# Reading a Helical Surface: Binder Edits Against an Arc-like Protein

W22 is the most distinctive residue of this site: a tryptophan on a helix of the target, with A18 and I19 nearby on one side and the acid D25 on the other. The target is an Arc-like DNA binding domain-containing protein from Bacteria; Arc-type proteins are best known as small repressors that grip DNA. Around W22 the surface is greasy, with V15, I34, I37, L38 and L42, and its rim is charged, with R4, R21, R44 and R47 set among the acids D12, D25 and E35.

Target sequence: MAERKAISLRLDPAVHDAIARWAADDLRSVNAQIEVILRDGLRRAGRLSNNTGELPKRGRPRKDAAKSNDA

The binder is a 93-residue minibinder of three helices. Helix 1 lies near the target's L42, R47 and L55, helix 2 crosses I34, E35 and L38, and helix 3 runs from A18 and W22 to R44.

Starting binder sequence: MSSPEEIRAAFAEGFREGFSEPFDEFDEALDRAFEDDEGGGGEDDVDAALEKLLEAASESMNRFFRRYRPPPEDDLLVLEAFADGFAEFASRS

Predicted complex (target, then binder):
């Protein structure tokens, strides 16, 4: 029930192995690890809320402010 | 390929070509969700756009590994540089 849809990603074996090693450290599947990477990037850019399922409250995030968070 | 910035630069070309369309769809889905804060459909559109971003990320990483063939010791460095490069791309687009 909680799973949306199993997304079948076509990964080069070297890519799969690299992500699997990272995912194993965090006890995640390969697909979940890729999603975490993208959601974290979107959150850092101000495009998603801290909880990754939550939408920003008003307007588009500030582009310049998101850049300062890299420091 | 030894520095995170060099790896990010290699991904940046792929980001523009592979991520622009899926990212525009994601951005438009967010705009619709903002306008319909309590409405339906907006979150479904965001989820669909995220699936396309996952596919684009897969293609970008596939291209990088096939083109540059990083050694296994560099795997984490490459993935971290990808994550940072994507975040910068998302800030700029």
């Amino acid at each position: 029930m909680a799973e949306r849809k199993a997304i079948s990603l076509r990964l080069d074996p070297a890519v799969h192995d690299a992500i699997a090693r990272w995912a194993a450290d965090d006890l995640r599947s390969v697909n979940a690890q890729i999603e975490v990477i993208l959601r974290d990037g979107l959150r850092r850019a101000g495009r998603l809320s801290n909880n990754t399922g939550e939408l920003p409250k008003r307007g588009r995030p500030r582009k310049d402010a998101a850049k300062s968070n890299d420091a | 390929m030894s520095s995170p910035e060099e790896i990010r630069a290699a991904f940046a070309e792929g980001f523009r070509e592979g991520f622009s369309e899926p990212f525009d769809e994601f951005d438009e889905a967010l705009d619709r969700a903002f306008e319909d804060d309590e409405g339906g459909g907006g979150e479904d559109d965001v989820d669909a756009a995220l699936e396309k971003l996952l596919e684009a990320a897969s293609e970008s990483m596939n291209r990088f590994f096939r083109r540059y063939r990083p050694p296994p010791e560099d795997d984490l460095l490459v993935l971290e540089a990808f994550a940072d490069g994507f975040a910068e791309f998302a800030s700029r687009s």

Every structure and every verdict on binding here was computed, not measured at the bench. Edits are written as the old residue and its number, an arrow, and the new residue. Each trial was built on the baseline, the best design so far, and was carried forward only if predicted to bind better.

## Trial 1: L53->M + E80->M + D84->Q

L53, on helix 2, grazed the target's L38 and L42. On helix 3, E80 brushed W22 and D84 formed a salt bridge with R44. The edits swapped one greasy side chain for another and removed two negative charges.

The L53->M + E80->M + D84->Q variant was predicted to engage the target less strongly than the baseline did, and the baseline stood. The model could not place the variant reliably, so no new contacts can be read. Losing D84's charge opposite R44 may have contributed, but the three edits were not separated.

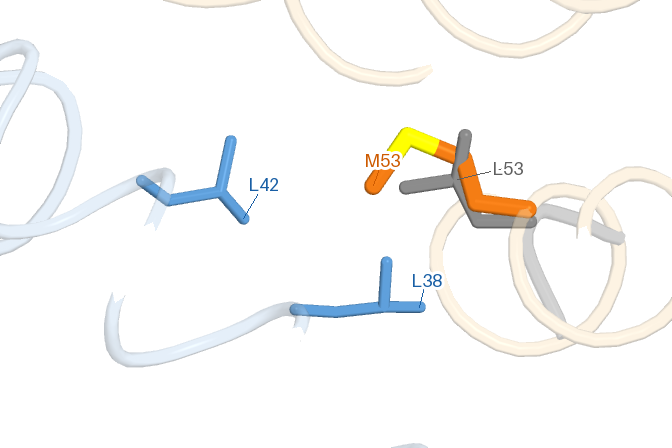
Close-up of L53->M, old side chain gray and new one orange, with the target's L38 and L42 in blue. The close-ups each come from a single predicted structure, whose polar contacts are dashed; the description keeps to bonds found in a majority of the models.

## Trial 2: L54->A

L54 sat mid-interface on helix 2, packed against the target's I34, E35 and L38. Alanine cut that side chain to a stub.

The predicted binding outcome for L54->A, with the baseline as the point of comparison, was a wash, and the edit was not kept. A54 touched only L9, and the binder's M61 let go of I34. Elsewhere, the binder's R66 gained a salt bridge with D12, which may have offset the lost greasy contact.

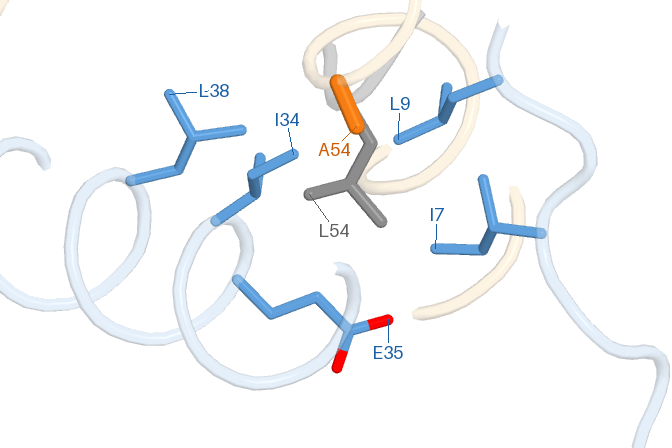
Close-up of L54->A, old side chain gray and new one orange, with the target's I7, L9, I34, E35 and L38 in blue.

## Trial 3: F23->L + E80->K

F23, on helix 1, packed against the target's L42 and R47. E80 brushed W22. One edit trimmed an aromatic ring to a smaller greasy side chain; the other reversed a charge.

F23->L + E80->K was predicted to render the binder more potent at binding the target, and both edits entered the baseline. L23 made only light contact with L42 and R47, while K80 now packed on W22. The binder's S91 also met A45, and S93 gained a hydrogen bond to R47. A positive charge beside an aromatic ring is often favorable, so K80 is a plausible contributor, though F23->L came with it.

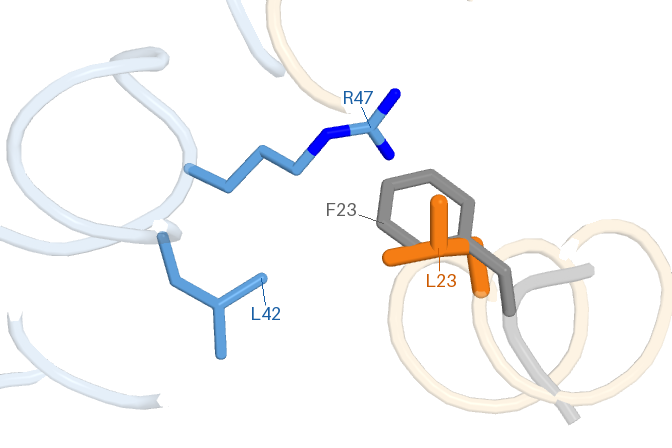
Close-up of F23->L, old side chain gray and new one orange, with the target's L42 and R47 in blue.

## Trial 4: E51->D

E51, on helix 2, packed against the target's I7. Aspartate keeps the negative charge on a shorter side chain.

Variant E51->D behaved, by prediction, as a binder equivalent to the baseline, which was left unchanged. D51 still packed on I7 and formed a salt bridge with R4. The binder's D47 also paired with R4, and E55 reached I7, but S93 lost a hydrogen bond to R47. New charge pairing at one end may have been balanced by that loss at the other.

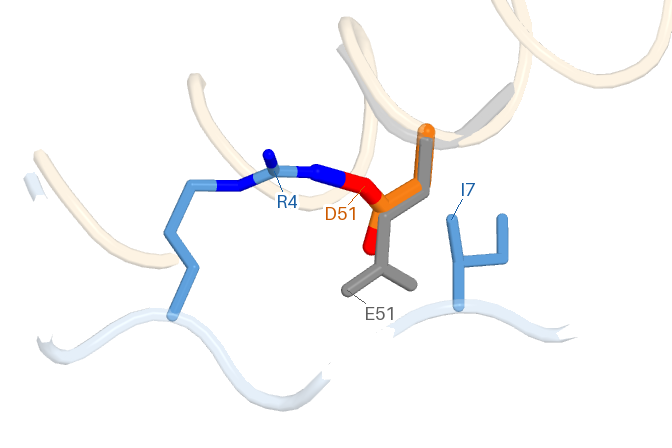
Close-up of E51->D, old side chain gray and new one orange, with the target's R4 and I7 in blue.

## Trial 5: A33->V + A83->G

Both alanines sat at the margins. A33, on helix 1, grazed the target's L55; A83, on helix 3, grazed I37 and R44. One edit added bulk and the other removed it.

Predicted binding strength for the A33->V + A83->G variant seemed level with the baseline, and neither edit was adopted. V33 had no lasting contact with the target, and G83 kept the same faint touches. Since neither position had carried much contact, a small effect is unsurprising.

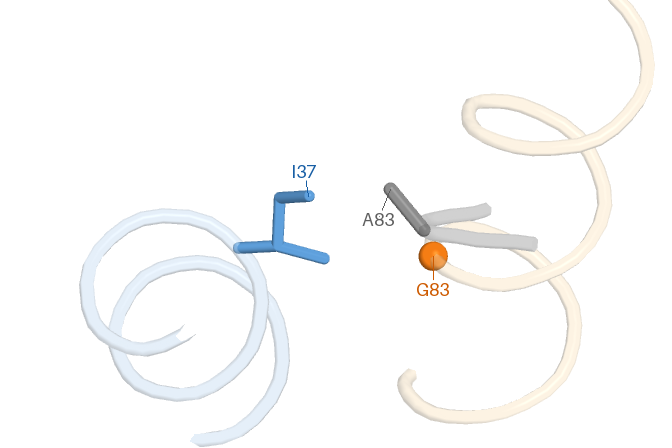
Close-up of A83->G, old side chain gray and new one orange, with the target's I37 in blue.

## Trial 6: L54->F + F65->L

L54 now packed against the target's L9, I34, E35 and L38. Further along helix 2, F65 lay against A14, V15 and A18. The edits put an aromatic ring at the first position and took one away from the second.

With L54->F + F65->L introduced into the binder, binding to the target was predicted to weaken greatly, so the baseline held. No dependable arrangement of the complex emerged. The changes in side-chain size may have spoiled the packing, but the pair cannot be untangled.

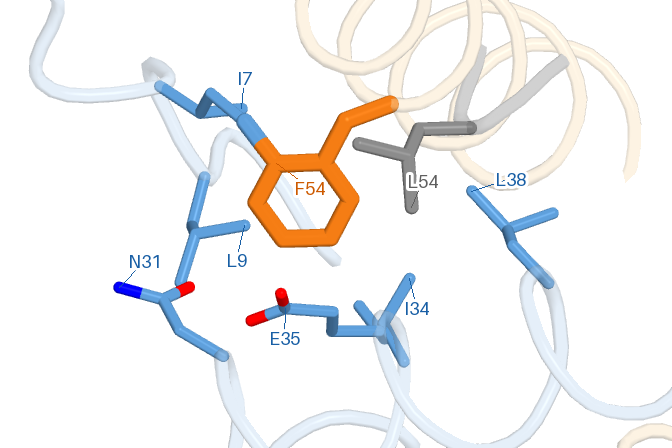
Close-up of L54->F, old side chain gray and new one orange, with the target's I7, L9, N31, I34, E35 and L38 in blue.

## Trial 7: L30->W + A90->D

L30, on helix 1, packed on the target's L55 and P56. A90, near the end of helix 3, made a hydrogen bond to R47 through its backbone. The edits brought in a large aromatic side chain and a negative charge.

The L30->W + A90->D variant was predicted to engage the target far less strongly than the baseline did, and it was set aside. The modelled complex was too uncertain to show new contacts. Tryptophan's bulk is one possible cause, but the edits were not tried apart.

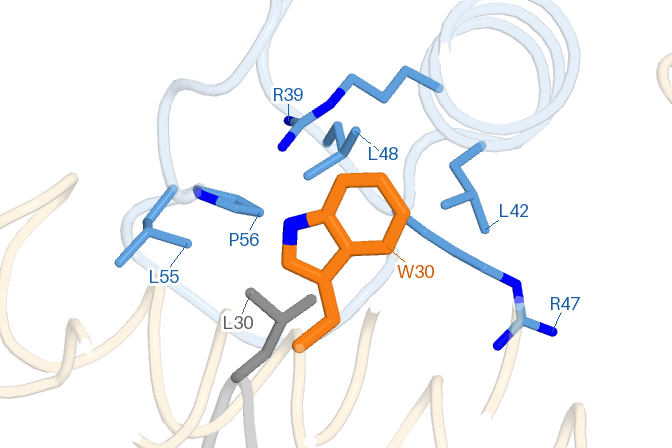
Close-up of L30->W, laid onto the earlier design's pose, old side chain gray and new one orange, with the target's R39, L42, R47, L48, L55 and P56 in blue.

## Trial 8: D27->L + D75->H

D27, on helix 1, held a salt bridge with the target's R47. D75, on helix 3, packed on A18 and held another with R21. Both edits gave up a negative charge.

The predicted outcome for D27->L + D75->H, measured against the baseline, was a wash, and neither edit was kept. L27 still packed on R47 and H75 on A18. The binder's L23 and L50 gained contact with L42 and E35, while F26 lost L48 and L54 lost L38. Retained packing may have made up for the missing salt bridges.

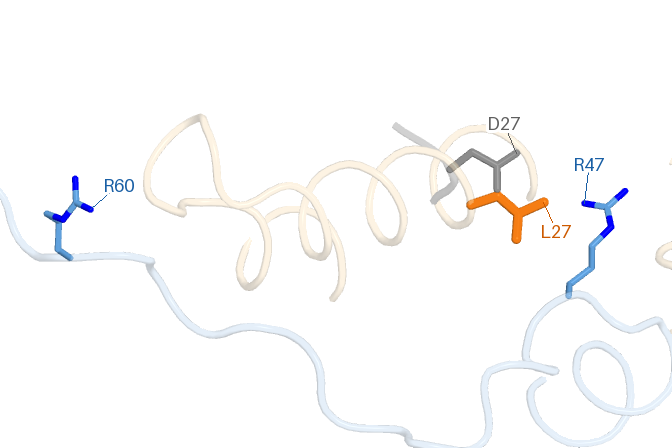
Close-up of D27->L, old side chain gray and new one orange, with the target's R47 and R60 in blue.

## Trial 9: L54->K

L54 remained packed against the target's L9, I34, E35 and L38. Lysine offered a long, partly greasy chain ending in a positive charge.

L54->K was predicted to render the binder more potent at binding the target, and K54 joined the baseline. It kept all four contacts, added N31 through packing and a hydrogen bond, and formed a salt bridge with E35. The binder's L50 also met E35, though M61 lost I34. Lysine probably suited this spot because it could pack and answer E35's charge at once.

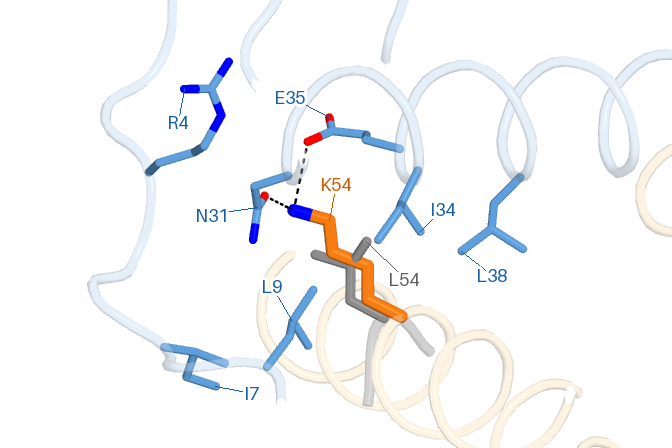
Close-up of L54->K, old side chain gray and new one orange, with the target's R4, I7, L9, N31, I34, E35 and L38 in blue.

## Trial 10: L76->F + F82->M + F86->W

All three residues were on helix 3. L76 packed on the target's W22, F82 on I37, and F86 on L38, G41 and L42. The edits reshaped three greasy side chains without adding charge.

Variant L76->F + F82->M + F86->W behaved, by prediction, as a severely compromised binder, and the baseline stood. The model gave no trustworthy placement. Changing the size of several packed side chains together may have spoiled their fit, but no single edit can be blamed.

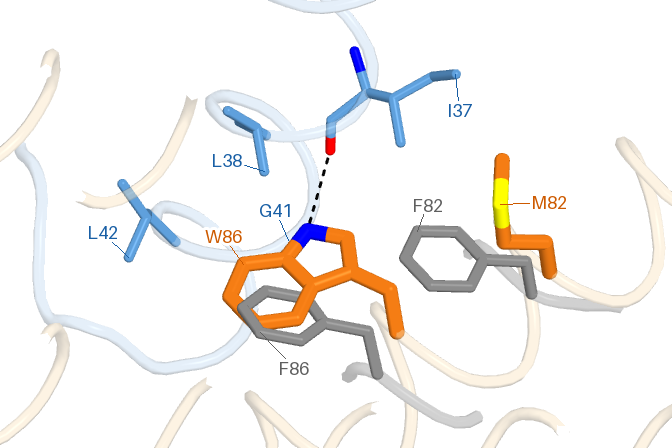
Close-up of F82->M and F86->W, old side chains gray and new ones orange, with the target's I37, L38, G41 and L42 in blue.

## Trial 11: E51->D + D75->H + S91->A

E51 now only grazed the target's K5 and I7. D75 packed on A18 and paired with R21, and S91, on helix 3, packed on A45.

Predicted binding strength for the E51->D + D75->H + S91->A variant seemed higher than for the baseline, and all three edits were carried forward. D51 packed on I7, joined there by the binder's E55; H75 kept A18 but gave up the salt bridge with R21; A91 stayed on A45. Firmer contact around I7 may have helped, but the contacts do not show which edit mattered most.

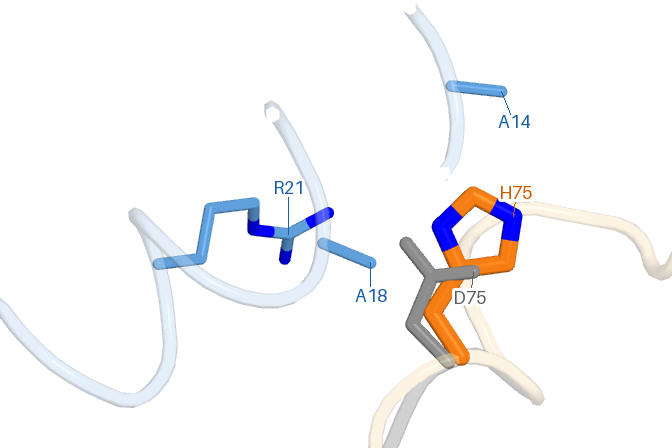
Close-up of D75->H, old side chain gray and new one orange, with the target's A14, A18 and R21 in blue.

## Trial 12: L50->M + L76->R

L50, on helix 2, packed on the target's R39, and L76 packed on W22. One edit substituted a flexible greasy side chain, the other a long positive one.

With L50->M + L76->R introduced, binding to the target was predicted to improve, and both edits entered the baseline. M50 packed on E35 and L38. R76 kept W22 and gained a salt bridge with D25. The binder's L30 reached L48, while F34 lost P56. The new charge pair is a likely contributor, though M50 may have shared in the gain.

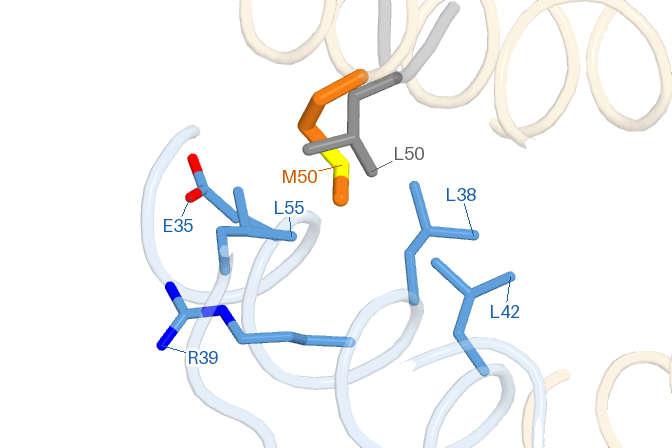
Close-up of L50->M, old side chain gray and new one orange, with the target's E35, L38, R39, L42 and L55 in blue.

## Trial 13: S3->T + D27->L

S3, in the loop before helix 1, had no steady contact with the target. D27 held its salt bridge with R47.

The S3->T + D27->L variant was predicted to engage the target less strongly than the baseline did, and neither edit was kept. T3 remained clear of the target, and L27 packed on R47 without a salt bridge. The binder's L23 also lost R47, and K54 lost L38. The missing charge pair is a plausible cause, though the same swap had been neutral alongside D75->H.

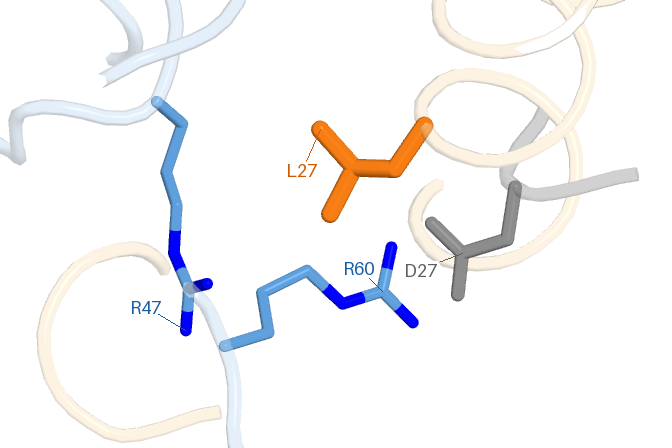
Close-up of D27->L, old side chain gray and new one orange, with the target's R47 and R60 in blue.

## Trial 14: S58->V

S58, on helix 2, lightly touched the target's L9, R10, L11 and I34. Valine replaced a small polar side chain with a greasy one.

The predicted binding outcome for S58->V, with the baseline as the point of comparison, was a loss, and S58 stayed. V58 packed on L9 and L11, but the binder's K54 lost L9 and L30 lost L48. The contacts do not clearly explain why local packing came with weaker predicted binding.

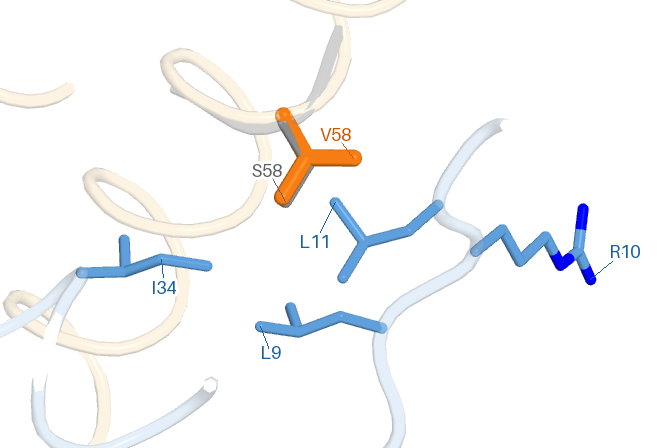
Close-up of S58->V, old side chain gray and new one orange, with the target's L9, R10, L11 and I34 in blue.

## Trial 15: D27->L + G42->S + P72->R

D27 again paired with the target's R47. The binder's G42, on helix 2, and P72, at the start of helix 3, had no steady contact with the target.

D27->L + G42->S + P72->R was predicted to render the binder less potent at binding the target, and the baseline was unchanged. L27 packed on R47, S42 stayed out of contact, and R72 came near the target's R21. The binder's L23 lost R47 and L30 lost L48. A lost salt bridge and a new meeting of like charges both fit the result.

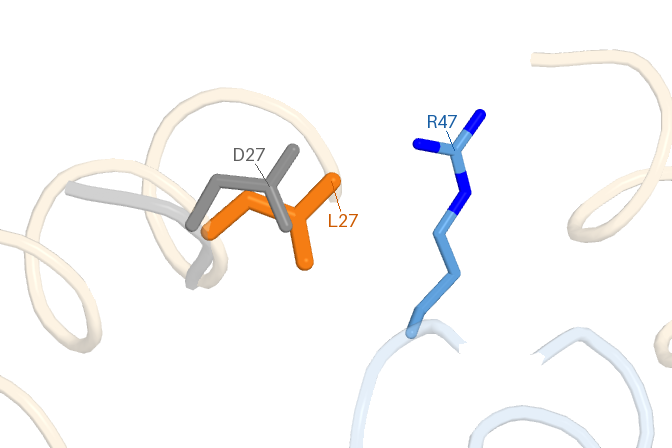
Close-up of D27->L, old side chain gray and new one orange, with the target's R47 in blue.

## Trial 16: E55->F + A57->P + L79->A

On helix 2, E55 packed on the target's I7 and A57 on L38. On helix 3, L79 packed on A18, I19 and W22.

Variant E55->F + A57->P + L79->A behaved, by prediction, as a badly compromised binder, and none of it was kept. The complex could not be modelled with confidence. Proline commonly disrupts a helix, and alanine at 79 offers far less greasy surface; either could have done harm.

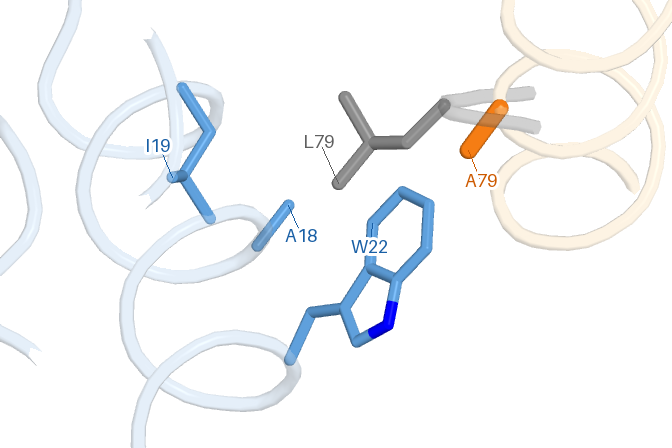
Close-up of L79->A, laid onto the earlier design's pose, old side chain gray and new one orange, with the target's A18, I19 and W22 in blue.

## Trial 17: L23->W + E55->I + S93->E

L23 packed on the target's R47 and E55 on I7. S93, in the final loop, made a backbone hydrogen bond to R47 and a further hydrogen bond to the same residue.

Predicted binding strength for the L23->W + E55->I + S93->E variant seemed far lower than for the baseline, which remained in place. W23 packed on L42 and R47, I55 kept I7, and E93 retained only the backbone hydrogen bond. The binder's F26 and L30 both lost L48. Tryptophan's bulk may have disturbed these neighbors, but the edits were not tested apart.

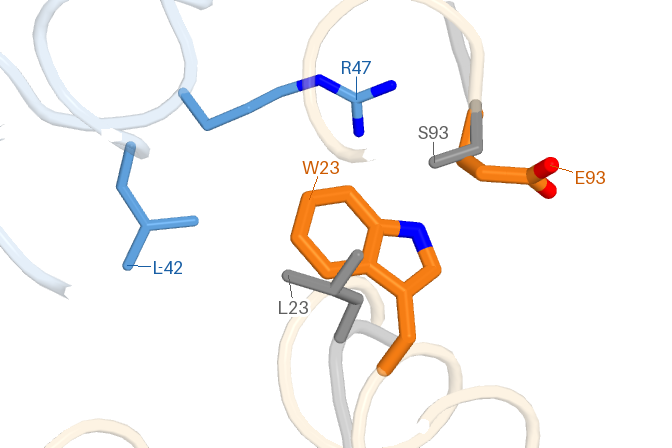
Close-up of L23->W and S93->E, old side chains gray and new ones orange, with the target's L42 and R47 in blue.

## The Final Design

The best design was the baseline set in trial 12. It carried F23->L, L50->M, E51->D, L54->K, D75->H, L76->R, E80->K and S91->A, and was predicted to bind far better than the start, with a confidently modelled interface.

Final binder sequence: MSSPEEIRAAFAEGFREGFSEPLDEFDEALDRAFEDDEGGGGEDDVDAAMDKLKEAASESMNRFFRRYRPPPEDHRLVLKAFADGFAEFAARS

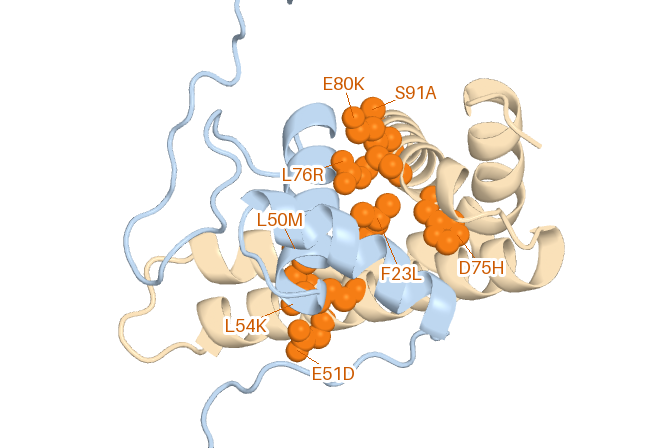
The whole final complex, target pale blue and binder pale orange, with the side chains that differ from the start as orange spheres.

## What This Target Wants from a Binder

The predictions favor a greasy center with charges matched around it. The clearest lesson is at position 54: lysine alone gave a gain, alanine alone changed little, and phenylalanine failed alongside F65->L. A long side chain that can pack near L9 and L38 while pairing with E35 suits this spot.

Around W22, the predictions favor long, positive side chains at 76 and 80, with R76 also meeting D25, although each arrived with another edit. L79 packs on the same tryptophan and is probably best left large and greasy. F65, against A14, V15 and A18, and F82 and F86, against I37, L38 and L42, also look worth keeping; their replacements failed only in combinations, so the evidence is suggestive.

At R47, an acid at 27 seems the safer choice: D27->L was neutral in one combination and worse in two. A compact leucine at 23 looks preferable to tryptophan, again with doubt. Position 51 accepts aspartate, which can face R4 and I7, and 75 tolerates histidine despite the lost salt bridge with R21. D84 opposite R44 is probably worth preserving, though its one replacement came with two other edits.

What to avoid, as far as the combined edits can show, is bulk forced into packed positions, proline within helix 2, and positive charge near R21. S58 is a caution of its own: valine there added greasy contact, yet was predicted to weaken binding.